Q: A phenylalanine on one of the target's helices stands out at this site, among aliphatic and charged side chains. The target is a DUF2383 domain-containing protein from Bacillaceae, and the binder is an 81-residue minibinder.

Target: MENTVKELNEFLKGHYMAIHGYESLIQHIDNDEVKNAFQSIQQNHKEHASKVAERIQDIGGEPLDGVGVVGSIVETFNNFKDAKMTDEDLINKACEAEDRGIAMSEEVVRGDLDNESLQLIKSILTEDRLHVSELHKLKERH

Starting binder: SSEAEEVLDFLLNEIKEILDELKEMKDNGDLDEMEALAAEALEEIYKEFEEMKKNGDFSPGTFYDFFQVYEFLDFVRDLIN

This is the structural model for those sequences.
Amino acid sequence: MENTVKELNEFLKGHYMAIHGYESLIQHIDNDEVKNAFQSIQQNHKEHASKVAERIQDIGGEPLDGVGVVGSIVETFNNFKDAKMTDEDLINKACEAEDRGIAMSEEVVRGDLDNESLQLIKSILTEDRLHVSELHKLKERH
Amino acid sequence: SSEAEEVLDFLLNEIKEILDELKEMKDNGDLDEMEALAAEALEEIYKEFEEMKKNGDFSPGTFYDFFQVYEFLDFVRDLIN
């Protein structure tokens, strides 16, 4: 149970990082079609984060509320980097970040989770993989 | 865990090496504004990682932090090349 809370919080932190990462991308993207896609994906990550946080509460844990101090420092710098990127660069960054997040989340799935938590994460990952497919289509049009 | 401690030690050494280089650049008058900001960020990250090492307590998502810092170090290295 305590290990389950730790695994779910690791998964939750990845979603907070995605939410913040997409906020920076949205603020710097010029193309409206891409901006709308980023907004839609960000909203889906927010929904996933809410579900994972609720699951953590249901099993008696305390959900993380953000990315932490180190994450916040790095995110500030990433905002500077994003301001200097082209739309093509921003789309590529989103693709790479989603691929990496999925790979890290697959390690959580291999962990020792109860069945209900495992099914939640698997359902979320299915949607996250659709985001990767959508981003690749955007990348091809650019 | 033993893996987390090894990665942390590696990152602490890498951060220290870059901070030493940035300090030398500052002393020579060669530090621009972006490099100065990077130095401040790395000093704060170093303090956080030193505390983590001292306490031996790795929070959930520590490997996300390690990866972010690793990428940040690559960025700073390109900046000062």
């Amino acid at each position: 149970m305590e290990n389950t809370v730790k695994e779910l919080n690791e998964f939750l932190k990845g979603h907070y990082m995605a939410i913040h990462g997409y906020e920076s991308l949205i603020q710097h993207i010029d193309n409206d079609e891409v901006k709308n896609a980023f907004q839609s994906i960000q909203q889906n990550h927010k929904e996933h984060a809410s579900k994972v946080a609720e699951r953590i509460q249901d099993i008696g844990g305390e959900p993380l509320d953000g990315v932490g101090v180190v994450g916040s420092i790095v995110e500030t710098f990433n905002n500077f980097k994003d301001a200097k990127m082209t739309d093509e660069d921003l789309i590529n960054k989103a693709c790479e970040a989603e691929d990496r997040g999925i790979a890290m989340s697959e390690e959580v799935v291999r962990g020792d989770l109860d069945n209900e938590s495992l099914q939640l994460i698997k359902s979320i990952l299915t949607e996250d993989r659709l985001h990767v497919s959508e981003l690749h289509k955007l990348k091809e049009r650019h | 865990s033993s893996e987390a401690e090894e990665v942390l030690d590696f990152l602490l050494n890498e951060i220290k090496e870059i901070l030493d280089e940035l300090k030398e650049m500052k002393d020579n008058g060669d530090l621009d504004e972006m490099e100065a900001l990077a130095a401040e960020a790395l000093e704060e990250i170093y303090k956080e990682f030193e505390e983590m090492k001292k306490n031996g307590d790795f929070s959930p998502g520590t490997f996300y932090d390690f990866f972010q810092v690793y990428e940040f170090l690559d960025f700073v290295r390109d900046l000062i090349n």

How are the variants compared?

A: Each carries substitutions in the binder and is compared with the template, the best design so far. All structures and effects on binding are computed, not measured.

Q: What does Gly61→Asn do? This loop glycine only grazes the target's Glu10 and Lys13.

A: It is expected to hurt badly. Asn61 rests against the target's Lys13 and Leu64, but a side chain may crowd or strain the turn into helix 3.

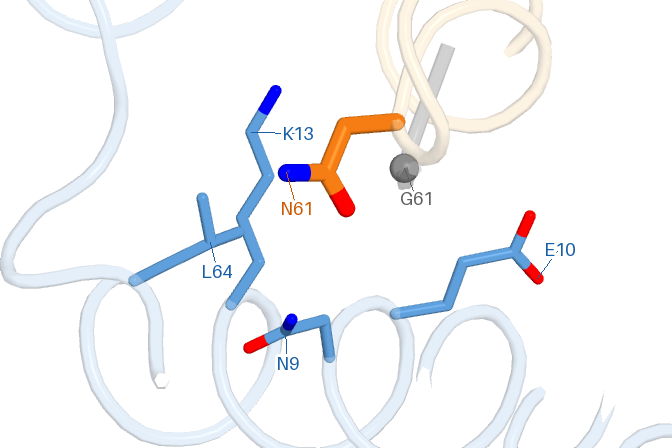
Gly61→Asn near target Glu10, Lys13 and Leu64, with the old residue gray, the new orange and the target blue. These views use one predicted model apiece and draw its polar contacts as dashes; the description keeps to bonds found in a majority of the models.

Q: And Ala41→Ile/Phe67→Val? Ala41 brushes the target's Ile73 and Phe77, while Phe67 lies against its Arg100.

A: The pair is expected to hurt greatly. Ile41 meets both target residues more fully, and Val67 trades Arg100 for the target's Met104. Crowding or the lost ring could be responsible; their effects cannot be separated.

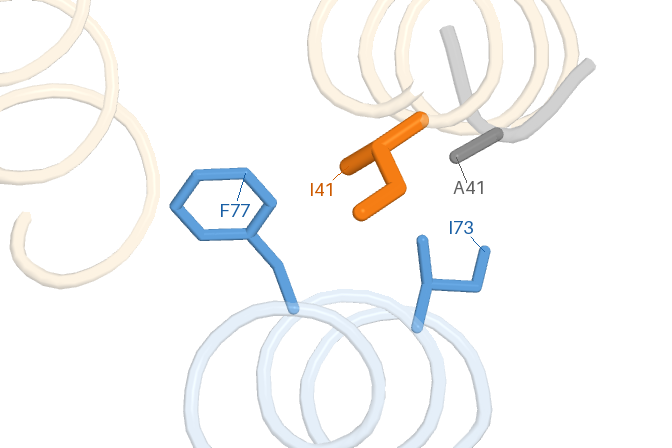
Ala41→Ile beside target Ile73 and Phe77.

Q: What about Gly61→Glu, where glycine skims the target's Glu10 and Lys13?

A: That is expected to hurt, though less than asparagine. Glu61 touches the target's Lys13 and Leu64 without forming a salt bridge. The nearby positive charge may partly offset the cost of replacing glycine.

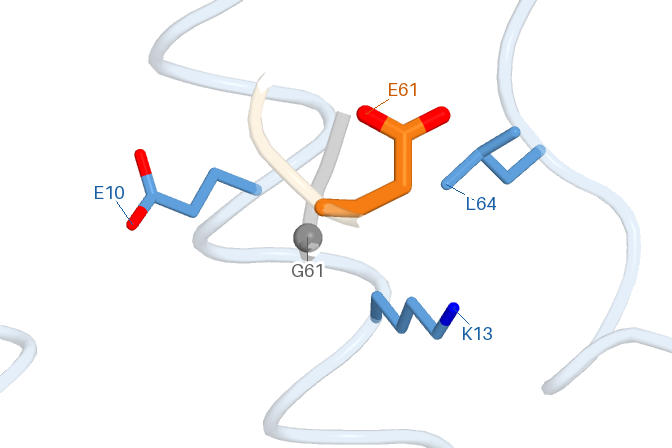
Gly61→Glu with target Glu10, Lys13 and Leu64.

Q: And the opposite charge beside those residues, Gly61→Lys?

A: It is expected to hurt severely, and the binder cannot be placed reliably. Neutral, acidic and basic replacements all lose ground, suggesting that the loop needs glycine's size or flexibility.

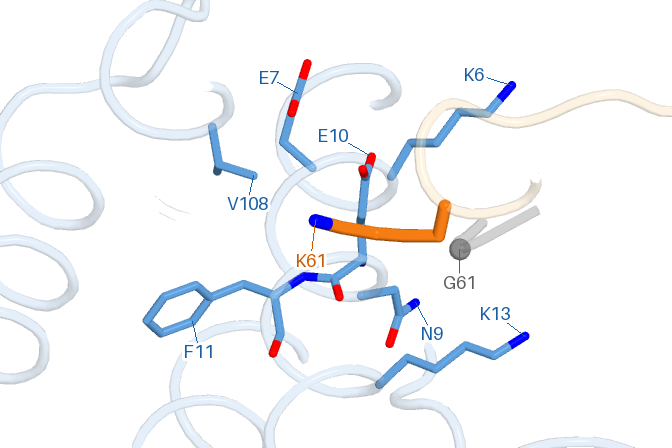
Gly61→Lys laid onto the template's pose, near target Lys6, Glu10 and Lys13.

Q: How does Glu44→Asp/Asp65→Asn fare? Glu44 just reaches the target's Ile73; Asp65 forms a salt bridge with its Lys13 and touches its Val70.

A: Together they are expected to hurt a great deal. The modelled placement becomes uncertain. Losing the salt bridge is a plausible cause, though this pair alone cannot show it.

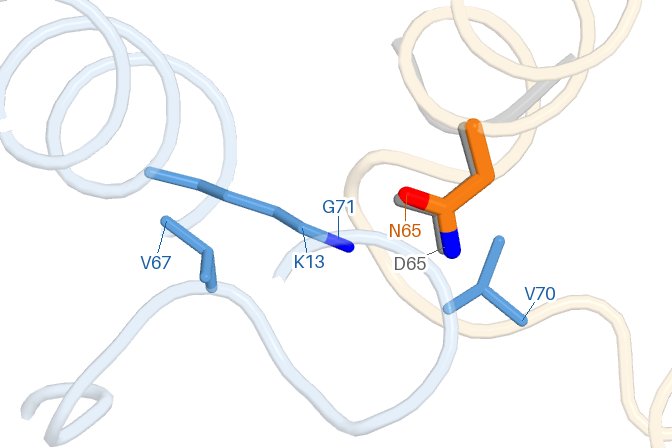
Asp65→Asn near target Lys13, Val67 and Val70.

Q: Then what of Asp65→Asn alone, at that contact with the target's Lys13 and Val70?

A: This too is expected to hurt greatly, again leaving no dependable pose. Asparagine keeps aspartate's shape but drops its charge, so the attraction to lysine probably matters.

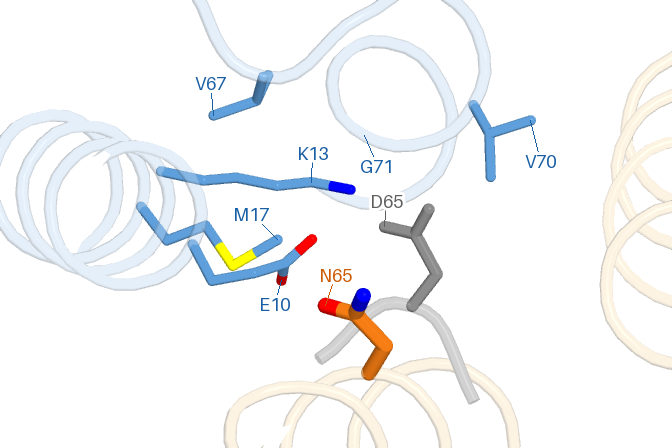
Asp65→Asn with target Glu10, Lys13, Met17 and Val70.

Q: What about Phe67→Met/Phe72→Trp? These rings lie on the target's Arg100 and Phe77, respectively.

A: The variant is expected to hurt. Trp72 stays on Phe77, while Met67 moves to the target's Met104. Both replacements of Phe67 give up Arg100, whose flat guanidinium group may prefer a ring, but neither comes alone.

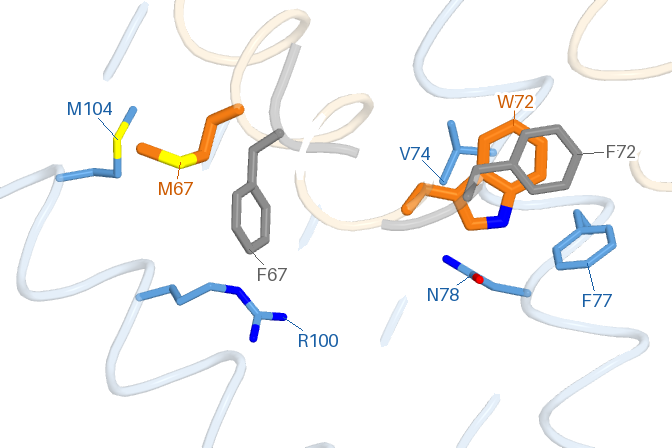
Phe67→Met/Phe72→Trp among target Phe77, Arg100 and Met104.

Q: And Phe49→Ile/Tyr64→Arg? Phe49 touches the target's Val70, and Tyr64 covers its Glu10, Gly14, Met17 and Met104.

A: This combination is expected to hurt. Arg64 keeps those neighbors and hydrogen-bonds to the target's Glu10 and Ser105, but Ile49 has no consistent partner. The lost hydrophobic contact may outweigh the new bonds.

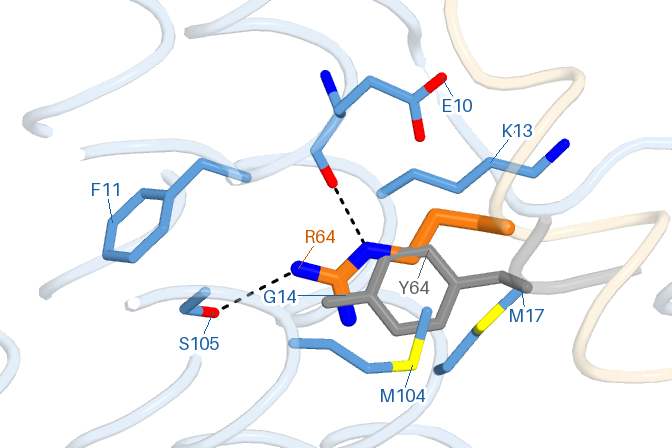
Tyr64→Arg near target Glu10, Met17, Met104 and Ser105.

Q: Ile45, in helix 2, sits against the target's Ile73. What does Ile45→Asn do?

A: It is expected to hurt sharply. No trustworthy pose emerges, probably because a polar amide is a poor partner for this hydrophobic patch.

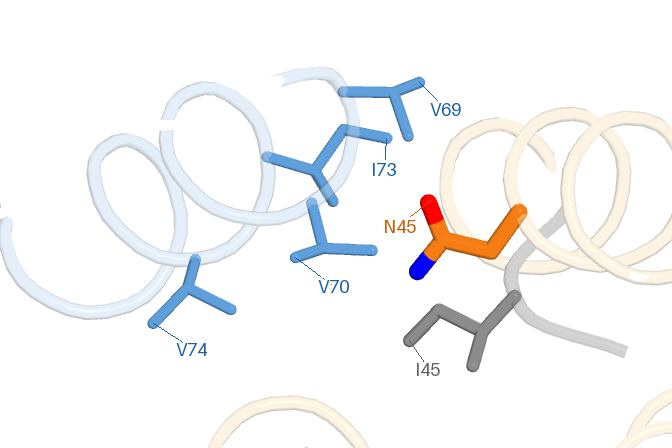
Ile45→Asn facing target Val70, Ile73 and Val74.

Q: And Ile45→Val, against the same isoleucine?

A: Little change is expected, and the template keeps Ile45. Valine still reaches the target's Ile73, suggesting that hydrophobic character counts for more than exact length.

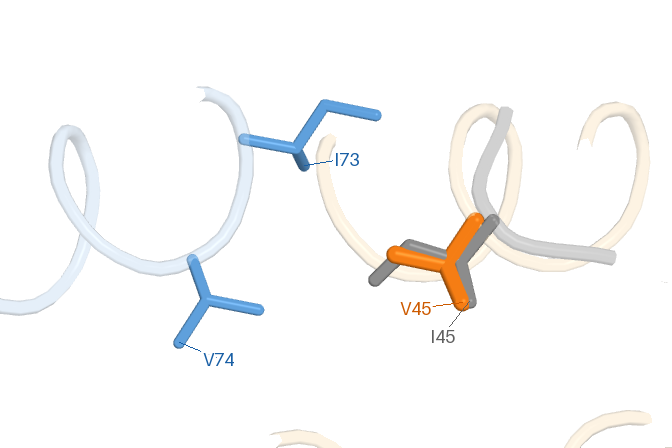
Ile45→Val beside target Ile73 and Val74.

Q: What about Phe63→Asp? The ring, near the start of helix 3, hardly meets the target's Met104.

A: It is expected to help, and this variant becomes the template. Asp63 lies against the target's Glu10, which hydrogen-bonds to the binder's backbone at positions 61 and 63. Aspartate suits a helix's first turn and may settle this arrangement despite the neighboring like charges.

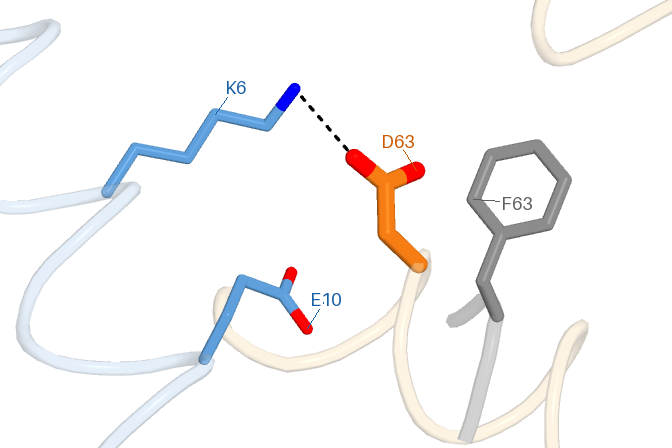
Phe63→Asp near target Lys6 and Glu10.

Q: Gln68 rests on the target's Met17. How does Gln68→Phe do?

A: On this template it is expected to hurt badly. Phe68 keeps Met17 and adds the target's Val74, so the contacts do not explain the loss.

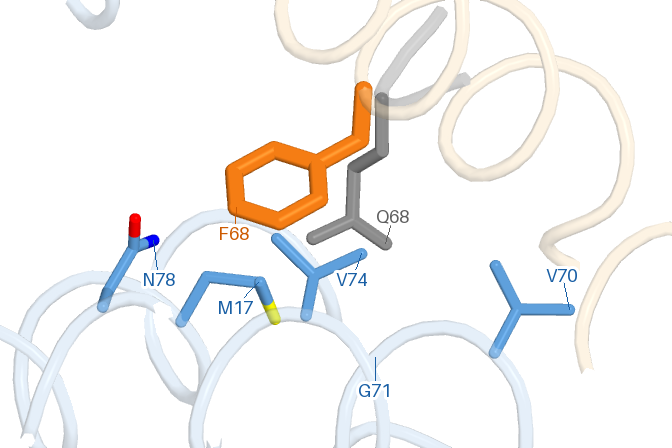
Gln68→Phe with target Met17, Val70 and Val74.

Q: And Glu71→Asp, where glutamate forms a salt bridge with the target's Arg100?

A: The expected effect is about neutral, so Glu71 stays. The shorter aspartate loses regular contact with the target, which suggests this bridge contributes little.

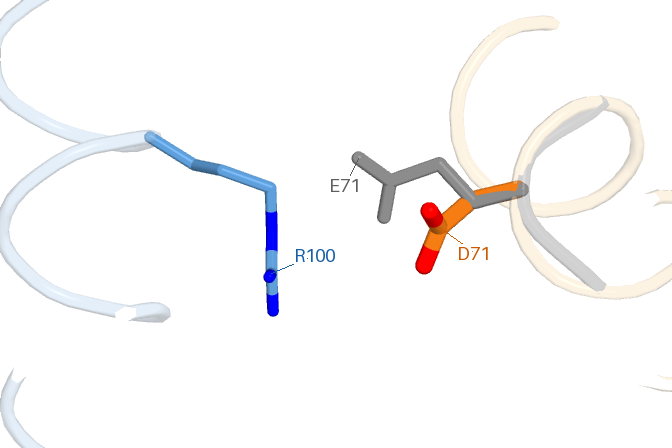
Glu71→Asp opposite target Arg100.

Q: What does Gln68→His do at the contact with the target's Met17?

A: It is expected to hurt considerably. His68 still touches Met17, while the binder's Met34 loses the target's Lys81. That offers no clear explanation for so large an effect.

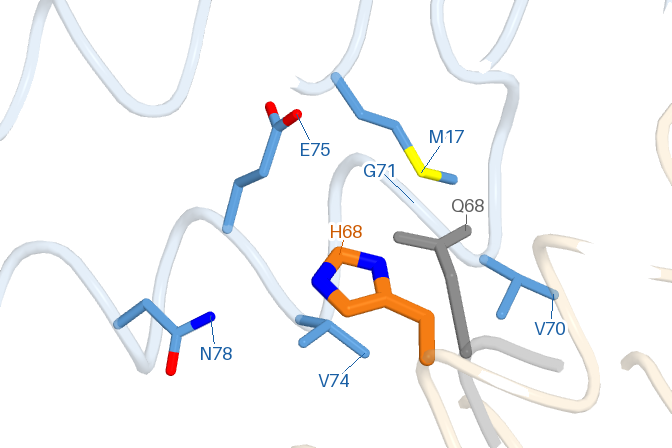
Gln68→His near target Met17, Val74 and Asn78.

Q: What about Tyr64→Thr? Tyr64 now spans the target's Lys13, Gly14, Met17 and Met104, with a backbone hydrogen bond to its Glu10.

A: This is expected to help, and Thr64 joins Asp63 in the template. Threonine keeps the backbone bond, still touches Lys13 and Met17, and adds a side-chain hydrogen bond to Glu10. That may secure the start of the helix.

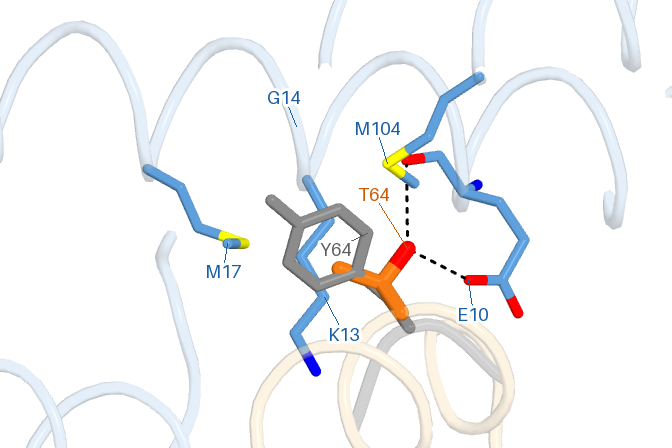
Tyr64→Thr among target Glu10, Lys13, Met17 and Met104.

Q: Ala38 sits against the target's Phe77. What happens with Ala38→Met?

A: It is expected to hurt greatly. Met38 still touches Phe77, but the binder's Leu37 no longer does. Alanine probably leaves room for the ring to nestle against helix 2.

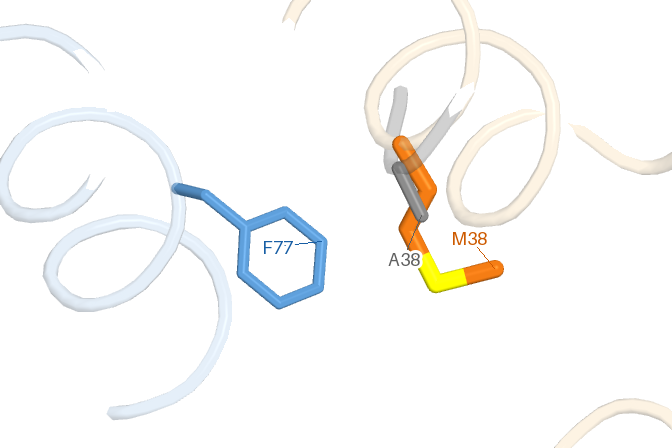
Ala38→Met against target Phe77.

Q: And Thr64→Arg/Asp65→Glu? Thr64 bonds to the target's Glu10, while Asp65 pairs with its Lys13 and touches its Val70.

A: No real change is expected, so the template stands. Glu65 preserves both contacts, and Arg64 hydrogen-bonds to the target's Ser105 and Glu10 backbone. The result fits a need for negative charge at 65, though opposing effects could be cancelling.

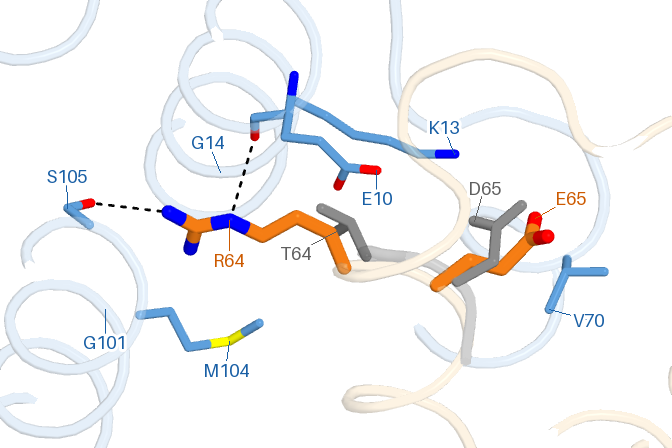
Thr64→Arg/Asp65→Glu with target Glu10, Lys13, Val70 and Ser105.

Q: What about Gln68→Phe/Phe75→Gln? Gln68 now touches the target's Met17 and Val74, and Phe75 its Phe77 and Lys81.

A: The pair is expected to help, and both enter the template. Phe68 lies on Met17, while Gln75 hydrogen-bonds to the target's Asn78 and Lys81. Since Phe68 alone fares badly on the Tyr64 template, it may depend on Gln75, on room left by Thr64, or on both. Neither substitution can take sole credit.

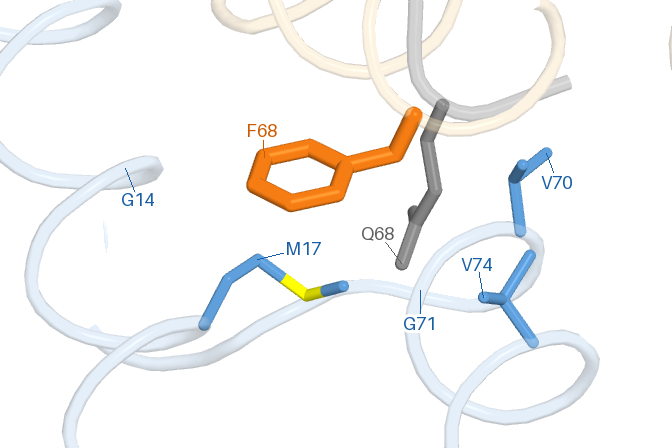
Gln68→Phe near target Gly14, Met17 and Val74.

Q: Which design is best overall?

A: The one carrying Phe63→Asp/Tyr64→Thr/Gln68→Phe/Phe75→Gln. It is predicted to bind far better than the starting design, with a confidently modelled interface in which Asp63 also forms a salt bridge with the target's Lys6.

Final binder: SSEAEEVLDFLLNEIKEILDELKEMKDNGDLDEMEALAAEALEEIYKEFEEMKKNGDFSPGTDTDFFFVYEFLDQVRDLIN

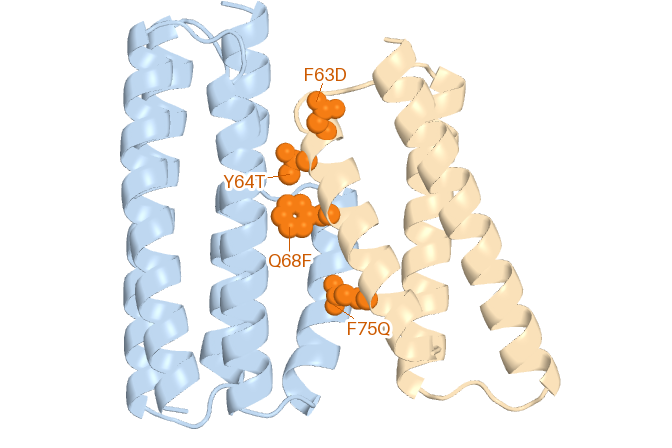
The final complex, with the target pale blue, the binder pale orange and the changed side chains as orange spheres.

Q: So what does this target want from a binder?

A: The predictions favor a helix whose first turn hydrogen-bonds to the target's Glu10, with glycine at binder position 61, aspartate at 63 and threonine at 64, followed by an acid at 65 for the target's Lys13.

They also favor hydrophobic cover: Met34, Leu37, a small Ala38 and Phe72 around the target's Phe77, and isoleucine or valine at 45 against its Ile73. Phe67 is retained beside the target's Arg100, where the salt bridge from Glu71 seems dispensable. Phe68 on the target's Met17 is favored only in the company of Thr64 and Gln75.

In the binder, the predictions argue against a side chain at 61, lost charge at 65, a polar residue at 45, extra bulk at 38, and a ring introduced at 68 on its own.